Engineer: The target is a multi-sensor hybrid histidine kinase from Pseudomonadota, and its site sets a mixed chemical problem. Oily side chains lie across its helices, with glutamates, glutamines and an arginine close by. A nanobody has to cover the oily part without leaving those charged and polar groups unanswered. These are the sequences, each numbered straight along its chain.

Target: MSDADLNLLPLIDDEVIVELRDVMEDGFAELINIFLQDLPVQIEQLQGAIAQGNADDLYRVAHKLKSGCGSIGAPRLTELVRRLEQAGRQKTLEGAVELLRQAETVAGETVAGLQAQLN

Starting nanobody, the first reference: QVQLQESGGGLVQAGGSLRLSCAASGNISSIYWTGWYRQAPGKEREFVAGIFFSATSYADSVKGRFTISRDNAKNTVYLQMNSLKPEDTAVYYCAATTRSPPSMYWGQGTQVTVSS

Modelled complex:
């Protein structure tokens, strides 16, 4: 999926959010906060992996973050993290710096969107 | 605990500019996201701009007119608002998210009023 196609993916999947509220009830806020707690740590780990040229760490961290993003209903971030995962798997780190920059921007937007769900 | 204090709001004519400040104090070392929201009377609070690590993000309605920035030495985040419009009239809130402990903190808000 090209960069232009990323904008076709929603930042937050409203259907996933509705389902999470129904299933989790009182635990909804806790689930969101757990994801938000982990996110900055995982971003720092991606930064480190790319700076060190460590493709295995890039793959491993991106794989875990991708699962979390999918579970919370963040498809645009999921797709960027999937591309980082693929870069790690294929050891093609030359584009990973730009992918990370894009992921950080979308992650910040995702944080804001998830925080709106907690008010 | 984190305390956020907004300042810089006020009354301005359409086309004018304001600079909002959000000074953070307390246990600020684990803040990883800081941003601005606004709420006009009778409307839901909406995202305006945010900083996540070094990445900035903006609502479509303010892109090209507003700029968010951070001064780490002063623990302060700024919102430069240019080309203001009457529809920018709202209470502007600073918010910050910490990772240790995970929490979200809000300022008390600063009124921005843009007259036509």
């Amino acid at each position: 999926m090209s960069d232009a196609d990323l904008n076709l993916l929603p930042l937050i999947d409203d259907e996933v959010i509705v389902e999470l509220r129904d299933v989790m009830e009182d635990g909804f806020a806790e689930l969101i906060n757990i994801f938000l707690q982990d996110l900055p740590v995982q971003i720092e780990q991606l930064q480190g992996a790319i700076a060190q040229g460590n493709a295995d760490d890039l793959y491993r961290v991106a794989h875990k973050l991708k699962s979390g993003c999918g579970s919370i209903g963040a498809p645009r971030l999921t797709e960027l993290v999937r591309r980082l995962e693929q870069a790690g798997r294929q050891k093609t780190l030359e584009g990973a710096v730009e992918l990370l920059r894009q992921a950080e921007t979308v992650a910040g937007e995702t944080v804001a969107g998830l925080q709106a769900q907690l008010n | 605990q984190v305390q956020l204090q907004e300042s810089g709001g006020g009354l301005v004519q359409a086309g004018g500019s304001l600079r909002l400040s959000c000074a953070a104090s307390g246990n600020i070392s684990s803040i990883y996201w800081t941003g601005w929201y606004r709420q006009a009377p009778g409307k839901e609070r909406e995202f305006v701009a945010g900083i996540f690590f070094s990445a900035t993000s903006y609502a479509d309605s303010v892109k090209g007119r507003f700029t968010i920035s951070r001064d780490n030495a002063k623990n302060t985040v700024y919102l430069q608002m240019n080309s203001l419009k009457p529809e920018d009239t709202a209470v502007y809130y600073c918010a910050a998210t910490t990772r240790s402990p995970p929490s979200m903190y809000w300022g008390q808000g600063t009124q921005v009023t843009v007259s036509s």

Engineer: How does the reference meet that surface?

Analyst: In the model, CDR2 does much of the apolar work: binder F52 reaches target L39, I43 and V111, and binder F53 covers P40 and I43. In CDR1, binder Y32 rests on target P40 and W33 on V111. In CDR3, binder R99 forms a salt bridge with target E44. Both the structures and the effects on binding discussed here are computed: plausible estimates from a structure prediction model, not measurements. Whether any of these nanobodies really binds is unknown.

Engineer: The first mutant combines A55R in CDR2 with M104E in CDR3. Is the interaction with the target likely to be reinforced?

Analyst: Yes, likely reinforced, so this mutant becomes the reference. Binder A55 touches target E104 and T105 only lightly, as a small side chain must. R55 keeps both, adds target R101 and forms a salt bridge with target E104. Binder M104 lies against target Q115, whereas E104 hydrogen-bonds to target N119. The gain probably reflects better matching of charge and polarity, but the two changes are not separated.

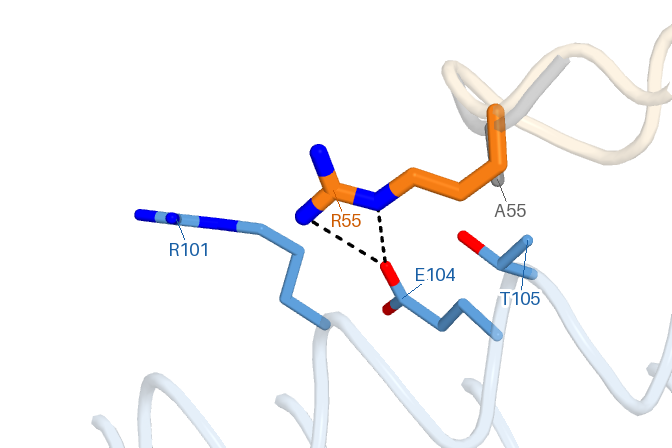
Close-up of A55R, with the old side chain in gray, the new one in orange and target residues R101, E104 and T105 in blue. In every panel, a dashed line is a polar contact in that particular model; the discussion ignores those that don't recur across predictions.

Engineer: Next, W33F in CDR1 and F53L in CDR2. Should this pair go into the affinity-maturation round?

Analyst: Yes; the pair seems to boost binding in the prediction, and it is carried forward. The contacts alone don't explain why. Binder W33 gives up a hydrogen bond to the backbone of target G108 and its contact with Q115, though F33 still covers G108, V111 and A112. L53 keeps target I43 but loses P40 and E44. Binder Y37 also loses its hydrogen bonds to A112 and Q115. Elsewhere, binder T97 gains V111 and P102 gains N33. Perhaps smaller apolar side chains simply fit better here.

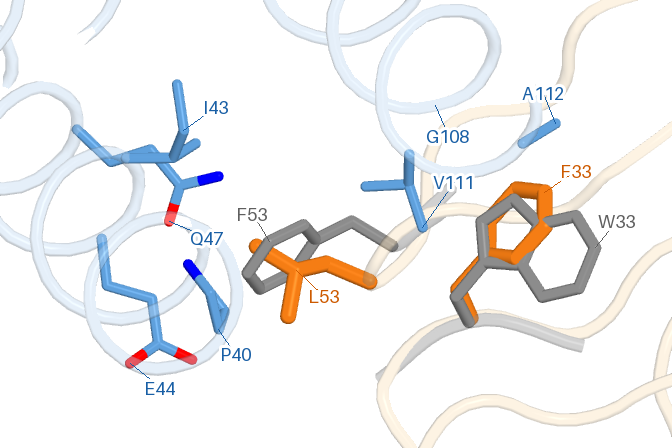
Close-up of W33F and F53L, with target residues P40, I43, E44, Q47, G108, V111 and A112.

Engineer: Now Y32K in CDR1 with S103T in CDR3. Is this mutant likely to be harmful to binding?

Analyst: Yes, likely harmful, and by a large margin; the reference stays. Binder Y32 hydrogen-bonds through its side chain to the backbone of target L36 and rests on P40. S103 has only a faint contact with Q115. The model finds no reliable placement for the mutant, so there are no new contacts to read. A plausible reason is that lysine brings a charge to an apolar spot.

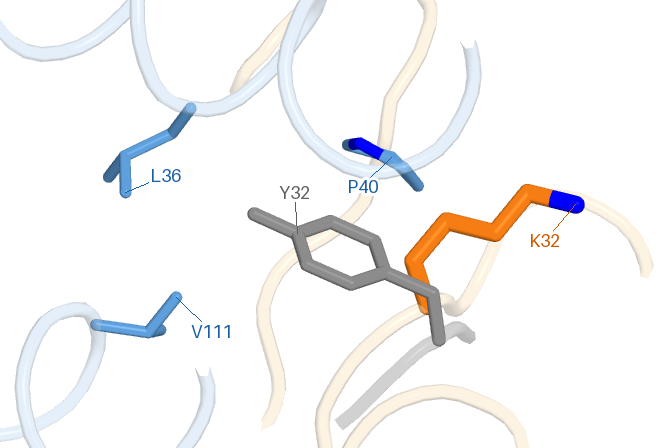
Close-up of Y32K, with target residues L36, P40 and V111.

Engineer: Explain how Y32F in CDR1 plus F52T in CDR2 changes binding to the target.

Analyst: It is predicted to erode binding severely, so the reference is kept. Binder F52 spans target L39, P40, I43, A107, G108 and V111, the broadest apolar contact in the interface. Threonine is smaller and more polar, and probably can't cover that area. The model gives no dependable pose, and the pairing leaves the effect of Y32F open.

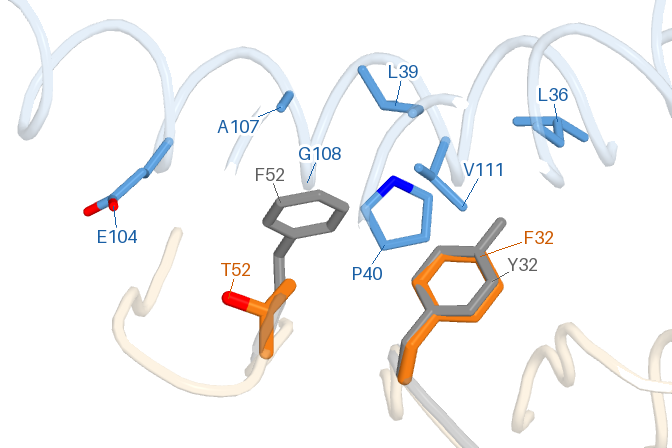
Close-up of F52T and Y32F, the mutant laid onto the earlier design's pose, with target residues L36, L39, P40, E104, A107, G108 and V111.

Engineer: Two CDR3 changes follow, T97K and E104S. Is the interaction likely to be reinforced?

Analyst: No, likely undermined, and strongly; the reference doesn't change. Binder K97 actually gains contacts, with a hydrogen bond to target N33 and packing against L36 and Q115, but loses V111. Binder E104 lies against Q115, while S104 has only marginal contacts. Binder F33 also lets go of G108. The extra lysine contacts evidently don't compensate in the prediction, perhaps because the shorter, uncharged serine offers too little.

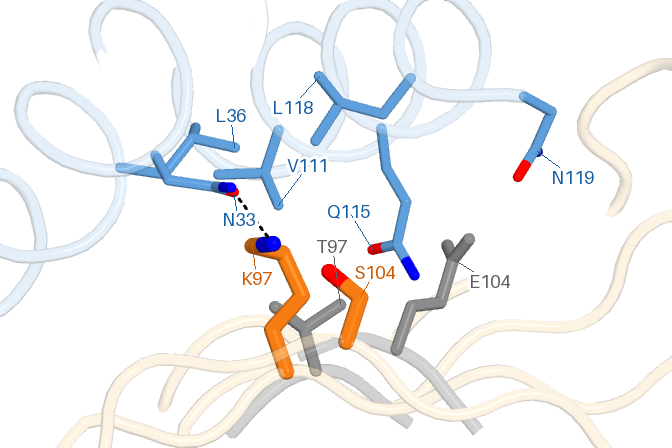
Close-up of T97K and E104S, with target residues N33, L36, V111, Q115, L118 and N119.

Engineer: What about Y32N in CDR1 with R99F in CDR3? Should it go into the affinity-maturation round?

Analyst: No; it seems to undermine binding badly, by the model's estimate, and the reference stands. Y32 supplies an aromatic ring over target P40, and binder R99 now lies along Q37 and V41. Asparagine is small and polar, while phenylalanine removes a positive charge. Either loss could matter, but the mutant has no trustworthy pose to show which does.

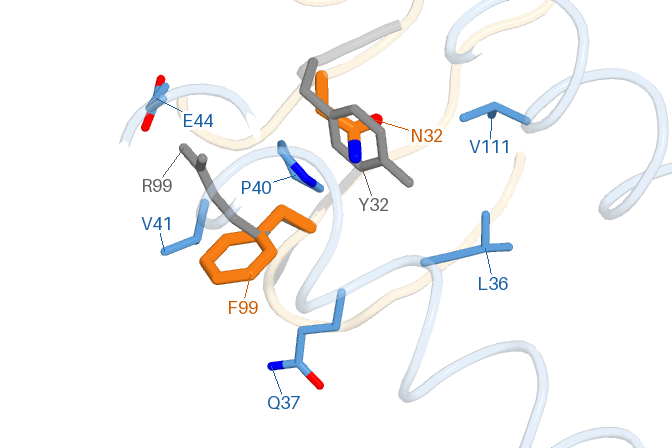
Close-up of Y32N and R99F, the mutant laid onto the earlier design's pose, with target residues L36, Q37, P40, V41, E44 and V111.

Engineer: A single change in CDR2, S57H. Is it likely to be harmful?

Analyst: Yes, likely harmful, with a large predicted loss, so the reference remains. Because this change stands alone, the effect belongs to it. Binder S57 sits against target T105 and E109. Histidine is much bulkier, and crowding is a reasonable guess, though the model offers no settled pose that would confirm it.

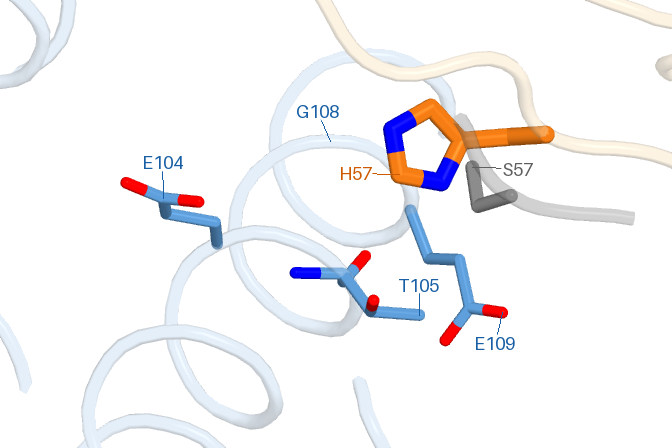
Close-up of S57H, with target residues E104, T105, G108 and E109.

Engineer: Explain how L53F in CDR2 together with R99L in CDR3 changes binding.

Analyst: It erodes binding heavily, according to the prediction, and is not adopted. Binder L53 touches target I43, and R99 lies against Q37 and V41. Phenylalanine at 53 is the starting residue, so it is not ruled out in itself, although position 33 was tryptophan then. Losing the arginine's positive charge is a possible cause. Without a firm pose, that stays a suspicion.

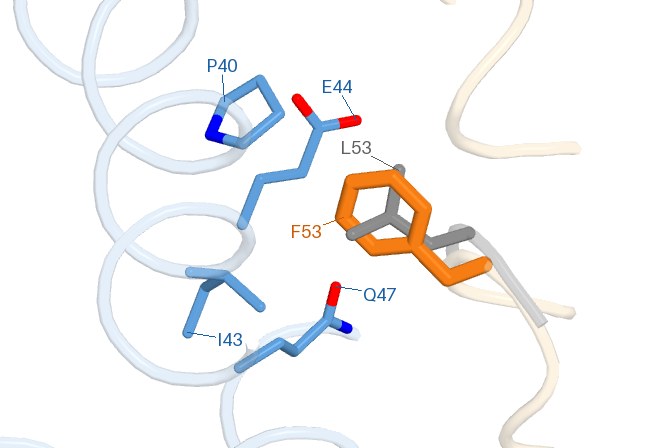
Close-up of L53F, with target residues P40, I43, E44 and Q47.

Engineer: R55V in CDR2 and P102K in CDR3 come together. Is the interaction likely to be reinforced?

Analyst: No, likely undermined, and by a wide margin; the reference is unchanged. Binder R55 contacts target R101, E104 and T105, and its positive charge pairs with E104. Valine can't form that salt bridge, which probably costs something. P102 touches target N33, and what lysine does there can't be read, since the predicted placement is unreliable.

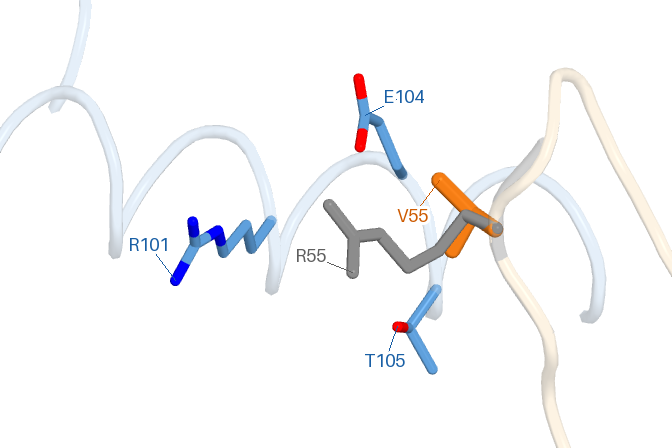
Close-up of R55V, the mutant laid onto the earlier design's pose, with target residues R101, E104 and T105.

Engineer: Should Y32H in CDR1 with L53V in CDR2 go into the affinity-maturation round?

Analyst: No; it seems to undermine binding greatly in the model, and the reference holds. Histidine is aromatic like Y32 but more polar, a doubtful match for the apolar surface at target P40. Valine is shorter than L53, which reaches I43. No convincing pose emerges, so the loss can't be divided between them.

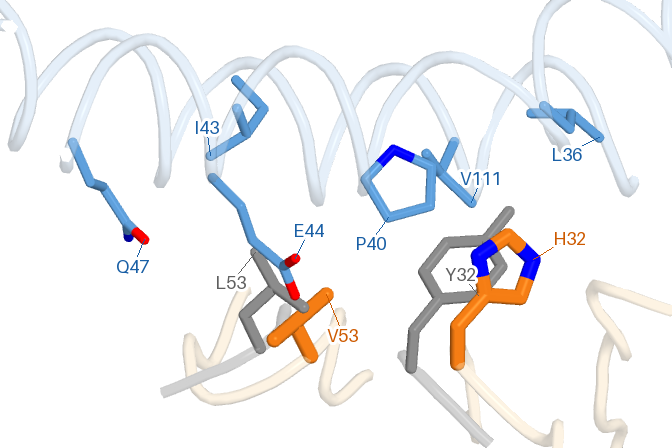
Close-up of Y32H and L53V, with target residues L36, P40, I43, E44, Q47 and V111.

Engineer: Y32F returns, now with L53M in CDR2. Is this mutant likely to be harmful?

Analyst: Yes, likely harmful, though the predicted loss is more moderate than in the preceding mutants. The reference stays. Binder F32 lies on target L36 and P40 but lacks the tyrosine's hydrogen bond to the L36 backbone. M53 touches P40, I43 and E44, more than L53 does, and binder Y37 and S57 gain hydrogen bonds to Q115 and the T105 backbone. T97 loses V111. On balance, these contacts don't explain the poorer result.

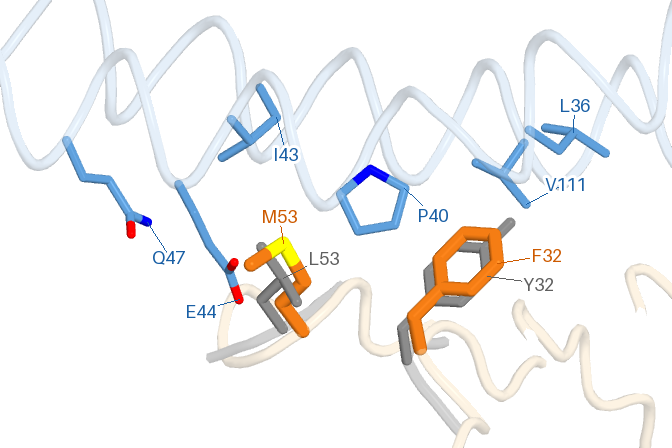
Close-up of L53M and Y32F, with target residues L36, P40, I43, E44, Q47 and V111.

Engineer: Explain how Y32W in CDR1 plus R55L in CDR2 changes binding.

Analyst: It is expected to erode binding sharply, so the reference is retained. Tryptophan keeps an aromatic group at 32 but is larger than tyrosine. Leucine at 55 loses the positive charge that pairs with target E104, a likely contributor. The model can't place this mutant with confidence, so the part played by tryptophan stays unknown.

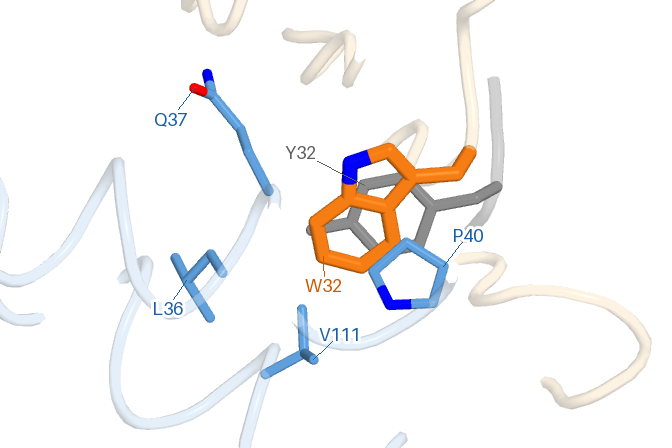
Close-up of Y32W, with target residues L36, Q37, P40 and V111.

Engineer: P102V in CDR3, on its own. Is the interaction likely to be reinforced?

Analyst: Yes, likely reinforced, and the mutant becomes the reference. Binder P102 touches target N33; V102 keeps that contact and adds Q37. The gain belongs to this change alone. Valine's branched apolar side chain probably covers the spot a little better.

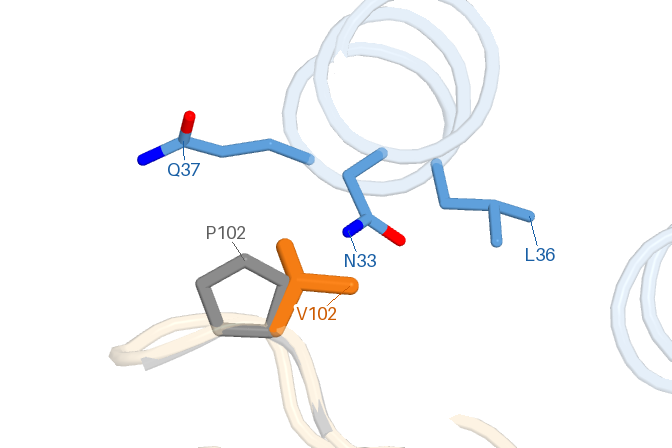
Close-up of P102V, with target residues N33, L36 and Q37.

Engineer: On that new reference, Y32S in CDR1 joins S103R in CDR3. Should it go into the affinity-maturation round?

Analyst: No; it seems to undermine binding severely, as predicted, and is left out. Binder S32 still meets target P40 but loses the hydrogen bond to the L36 backbone. R103 finds no lasting partner on the target. Binder F52 and L53 gain P40, yet F52 loses I43, F33 loses G108 and R55 loses T105. Serine is probably too small to replace the aromatic ring.

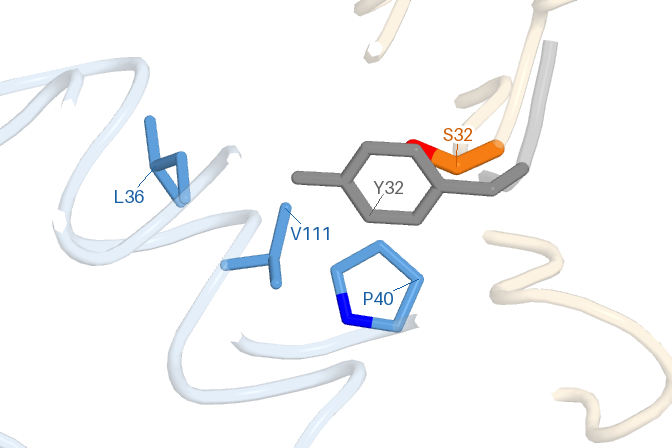
Close-up of Y32S, with target residues L36, P40 and V111.

Engineer: Y32F again, this time with L53N in CDR2. Is it likely to be harmful?

Analyst: Yes, likely harmful, and the predicted drop is large; the reference stays. Here the nanobody docks in a different place. Binder F32 lies against target L20, L31 and S71, and N53 against K64, so the usual contacts with L36, P40 and I43 are gone. Polar asparagine is a poor substitute for leucine beside I43, which may favor the shift, but the pair doesn't prove it.

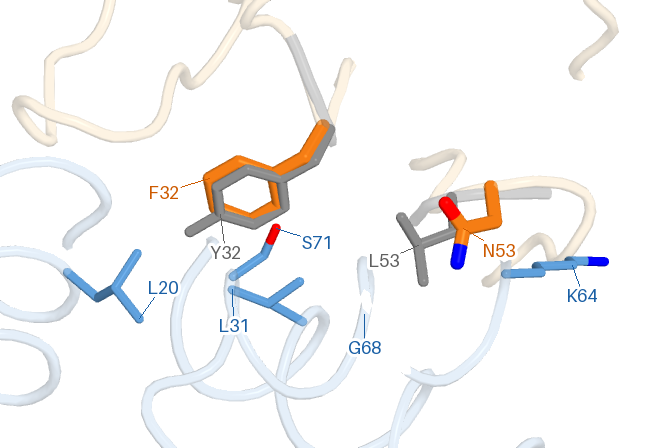
Close-up of Y32F and L53N, the old binder laid onto the new pose, with target residues L20, L31, K64, G68 and S71.

Engineer: Explain how Y32F with T56P, the second change also in CDR2, affects binding.

Analyst: It boosts binding, the model suggests, and this mutant becomes the reference. Binder F32 gives up the hydrogen bond to the L36 backbone but rests on target L36, P40 and V111. F52 also gains P40. Position 56 only grazes target T105 before and after. An apolar ring suits this apolar patch, a likely part of the gain, though what proline adds is not isolated.

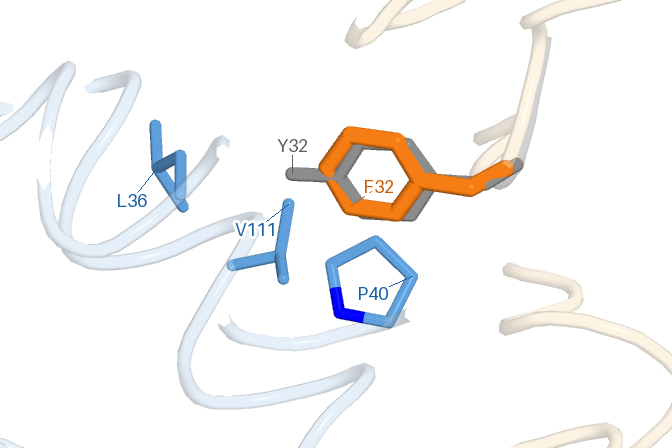
Close-up of Y32F, with target residues L36, P40 and V111.

Engineer: R55W in CDR2, alone. Is the interaction likely to be reinforced?

Analyst: No, likely undermined, by a large predicted margin, so the reference is kept. Binder W55 still lies against target R101 and E104, and F52 gains E104. But the salt bridge to target E104 is gone, as is the contact with T105, and binder E104 loses its hydrogen bond to N119. Tryptophan offers bulk where a positive charge seems to be needed.

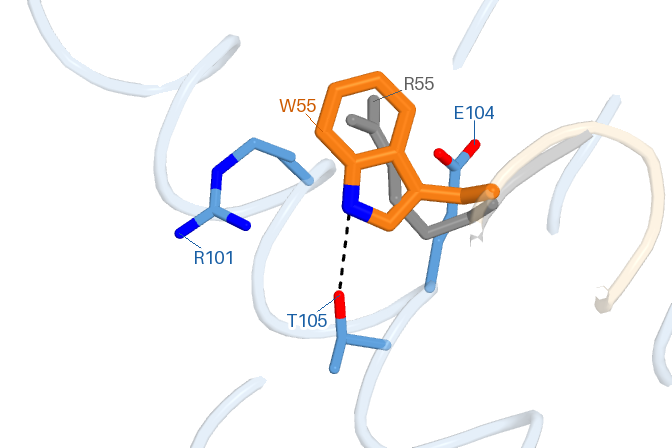
Close-up of R55W, with target residues R101, E104 and T105.

Engineer: Y58F, at the far end of CDR2. Should it go into the affinity-maturation round?

Analyst: Optional; predicted binding seems unaffected, and the reference stays as it is. Binder Y58 is only marginally near target E109, and F58 is the same. Removing the hydroxyl probably matters little where there is almost no contact to lose.

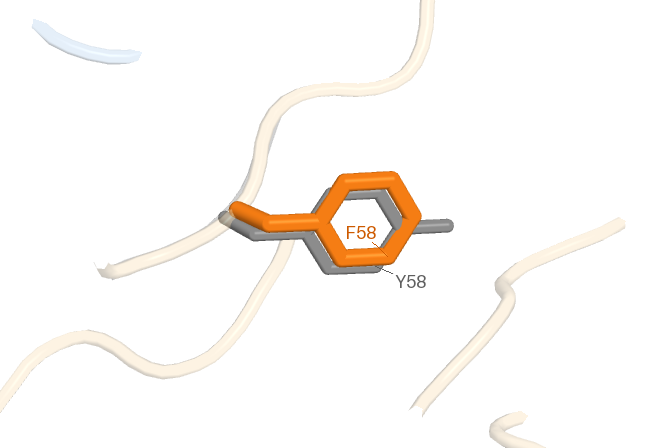
Close-up of Y58F, where no target residue is close enough to be drawn.

Engineer: Finally, R55G in CDR2 with V102P in CDR3. Is this likely to be harmful?

Analyst: Yes, likely harmful, with another large predicted loss, so the reference is final. Glycine has no side chain to reach target R101, E104 or T105. V102 touches N33, L36 and Q37, and proline there is a return to the starting residue, which earlier references tolerate. That makes R55G the likelier culprit, though no reliable pose backs this up.

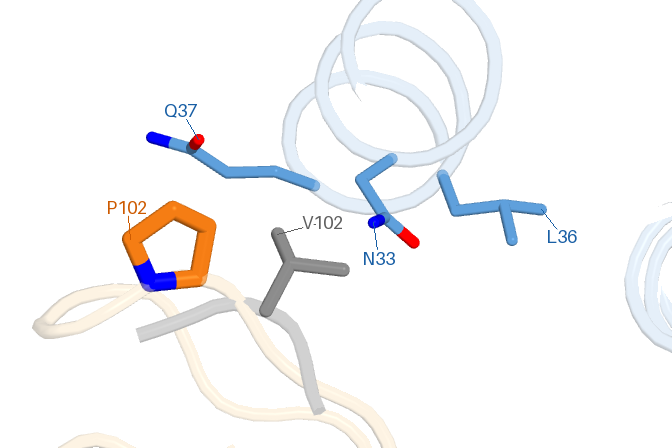
Close-up of V102P, with target residues N33, L36 and Q37.

Engineer: So which design comes out best?

Analyst: The last reference, carrying Y32F, W33F, F53L, A55R, T56P, P102V and M104E. It is predicted to bind far better than the starting nanobody, with a confidently modelled interface.

Final nanobody: QVQLQESGGGLVQAGGSLRLSCAASGNISSIFFTGWYRQAPGKEREFVAGIFLSRPSYADSVKGRFTISRDNAKNTVYLQMNSLKPEDTAVYYCAATTRSPVSEYWGQGTQVTVSS

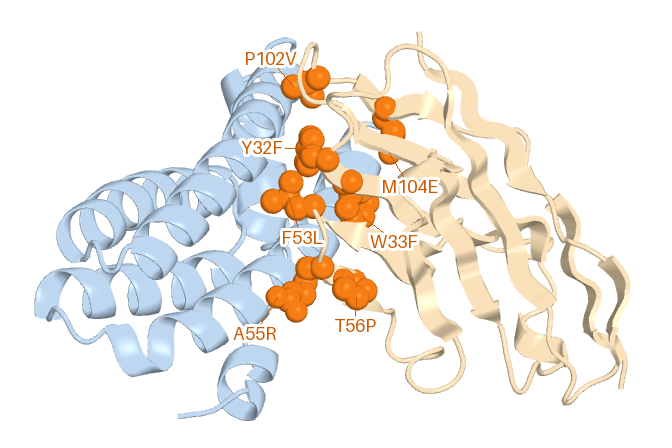
The whole final complex, with the target in pale blue, the binder in pale orange and the side chains that differ from the start as orange spheres.

Engineer: What does this target want from a binder?

Analyst: The predictions favor an apolar core with charge placed precisely at its edge. Binder F32, F33 and F52 cover the oily surface around target L36, P40, G108 and V111. At 32, phenylalanine does well beside T56P but not beside F52T, L53M or L53N, so its neighbors matter. Polar or charged replacements there all fare badly, though always in pairs. Keep F52 large and apolar; threonine is a poor bet, again judged only in a pair.

At 53, leucine beside target I43 is the favored choice. Methionine, valine, asparagine and a return to phenylalanine all come with losses, but never alone. At 102, valine is preferred over proline, and that comparison is clean.

At 55, keep arginine to pair with target E104. Tryptophan fails there by itself, and valine, leucine and glycine fail in company. Binder R99 also looks worth keeping, as does E104 near target Q115 and N119, though neither is tested alone.

Avoid bulk at S57, where histidine alone is predicted to be very costly. Position 58 looks free to vary between tyrosine and phenylalanine. And don't judge a mutant by its number of contacts: K97 and M53 both gain some, in mutants that are predicted to bind less well.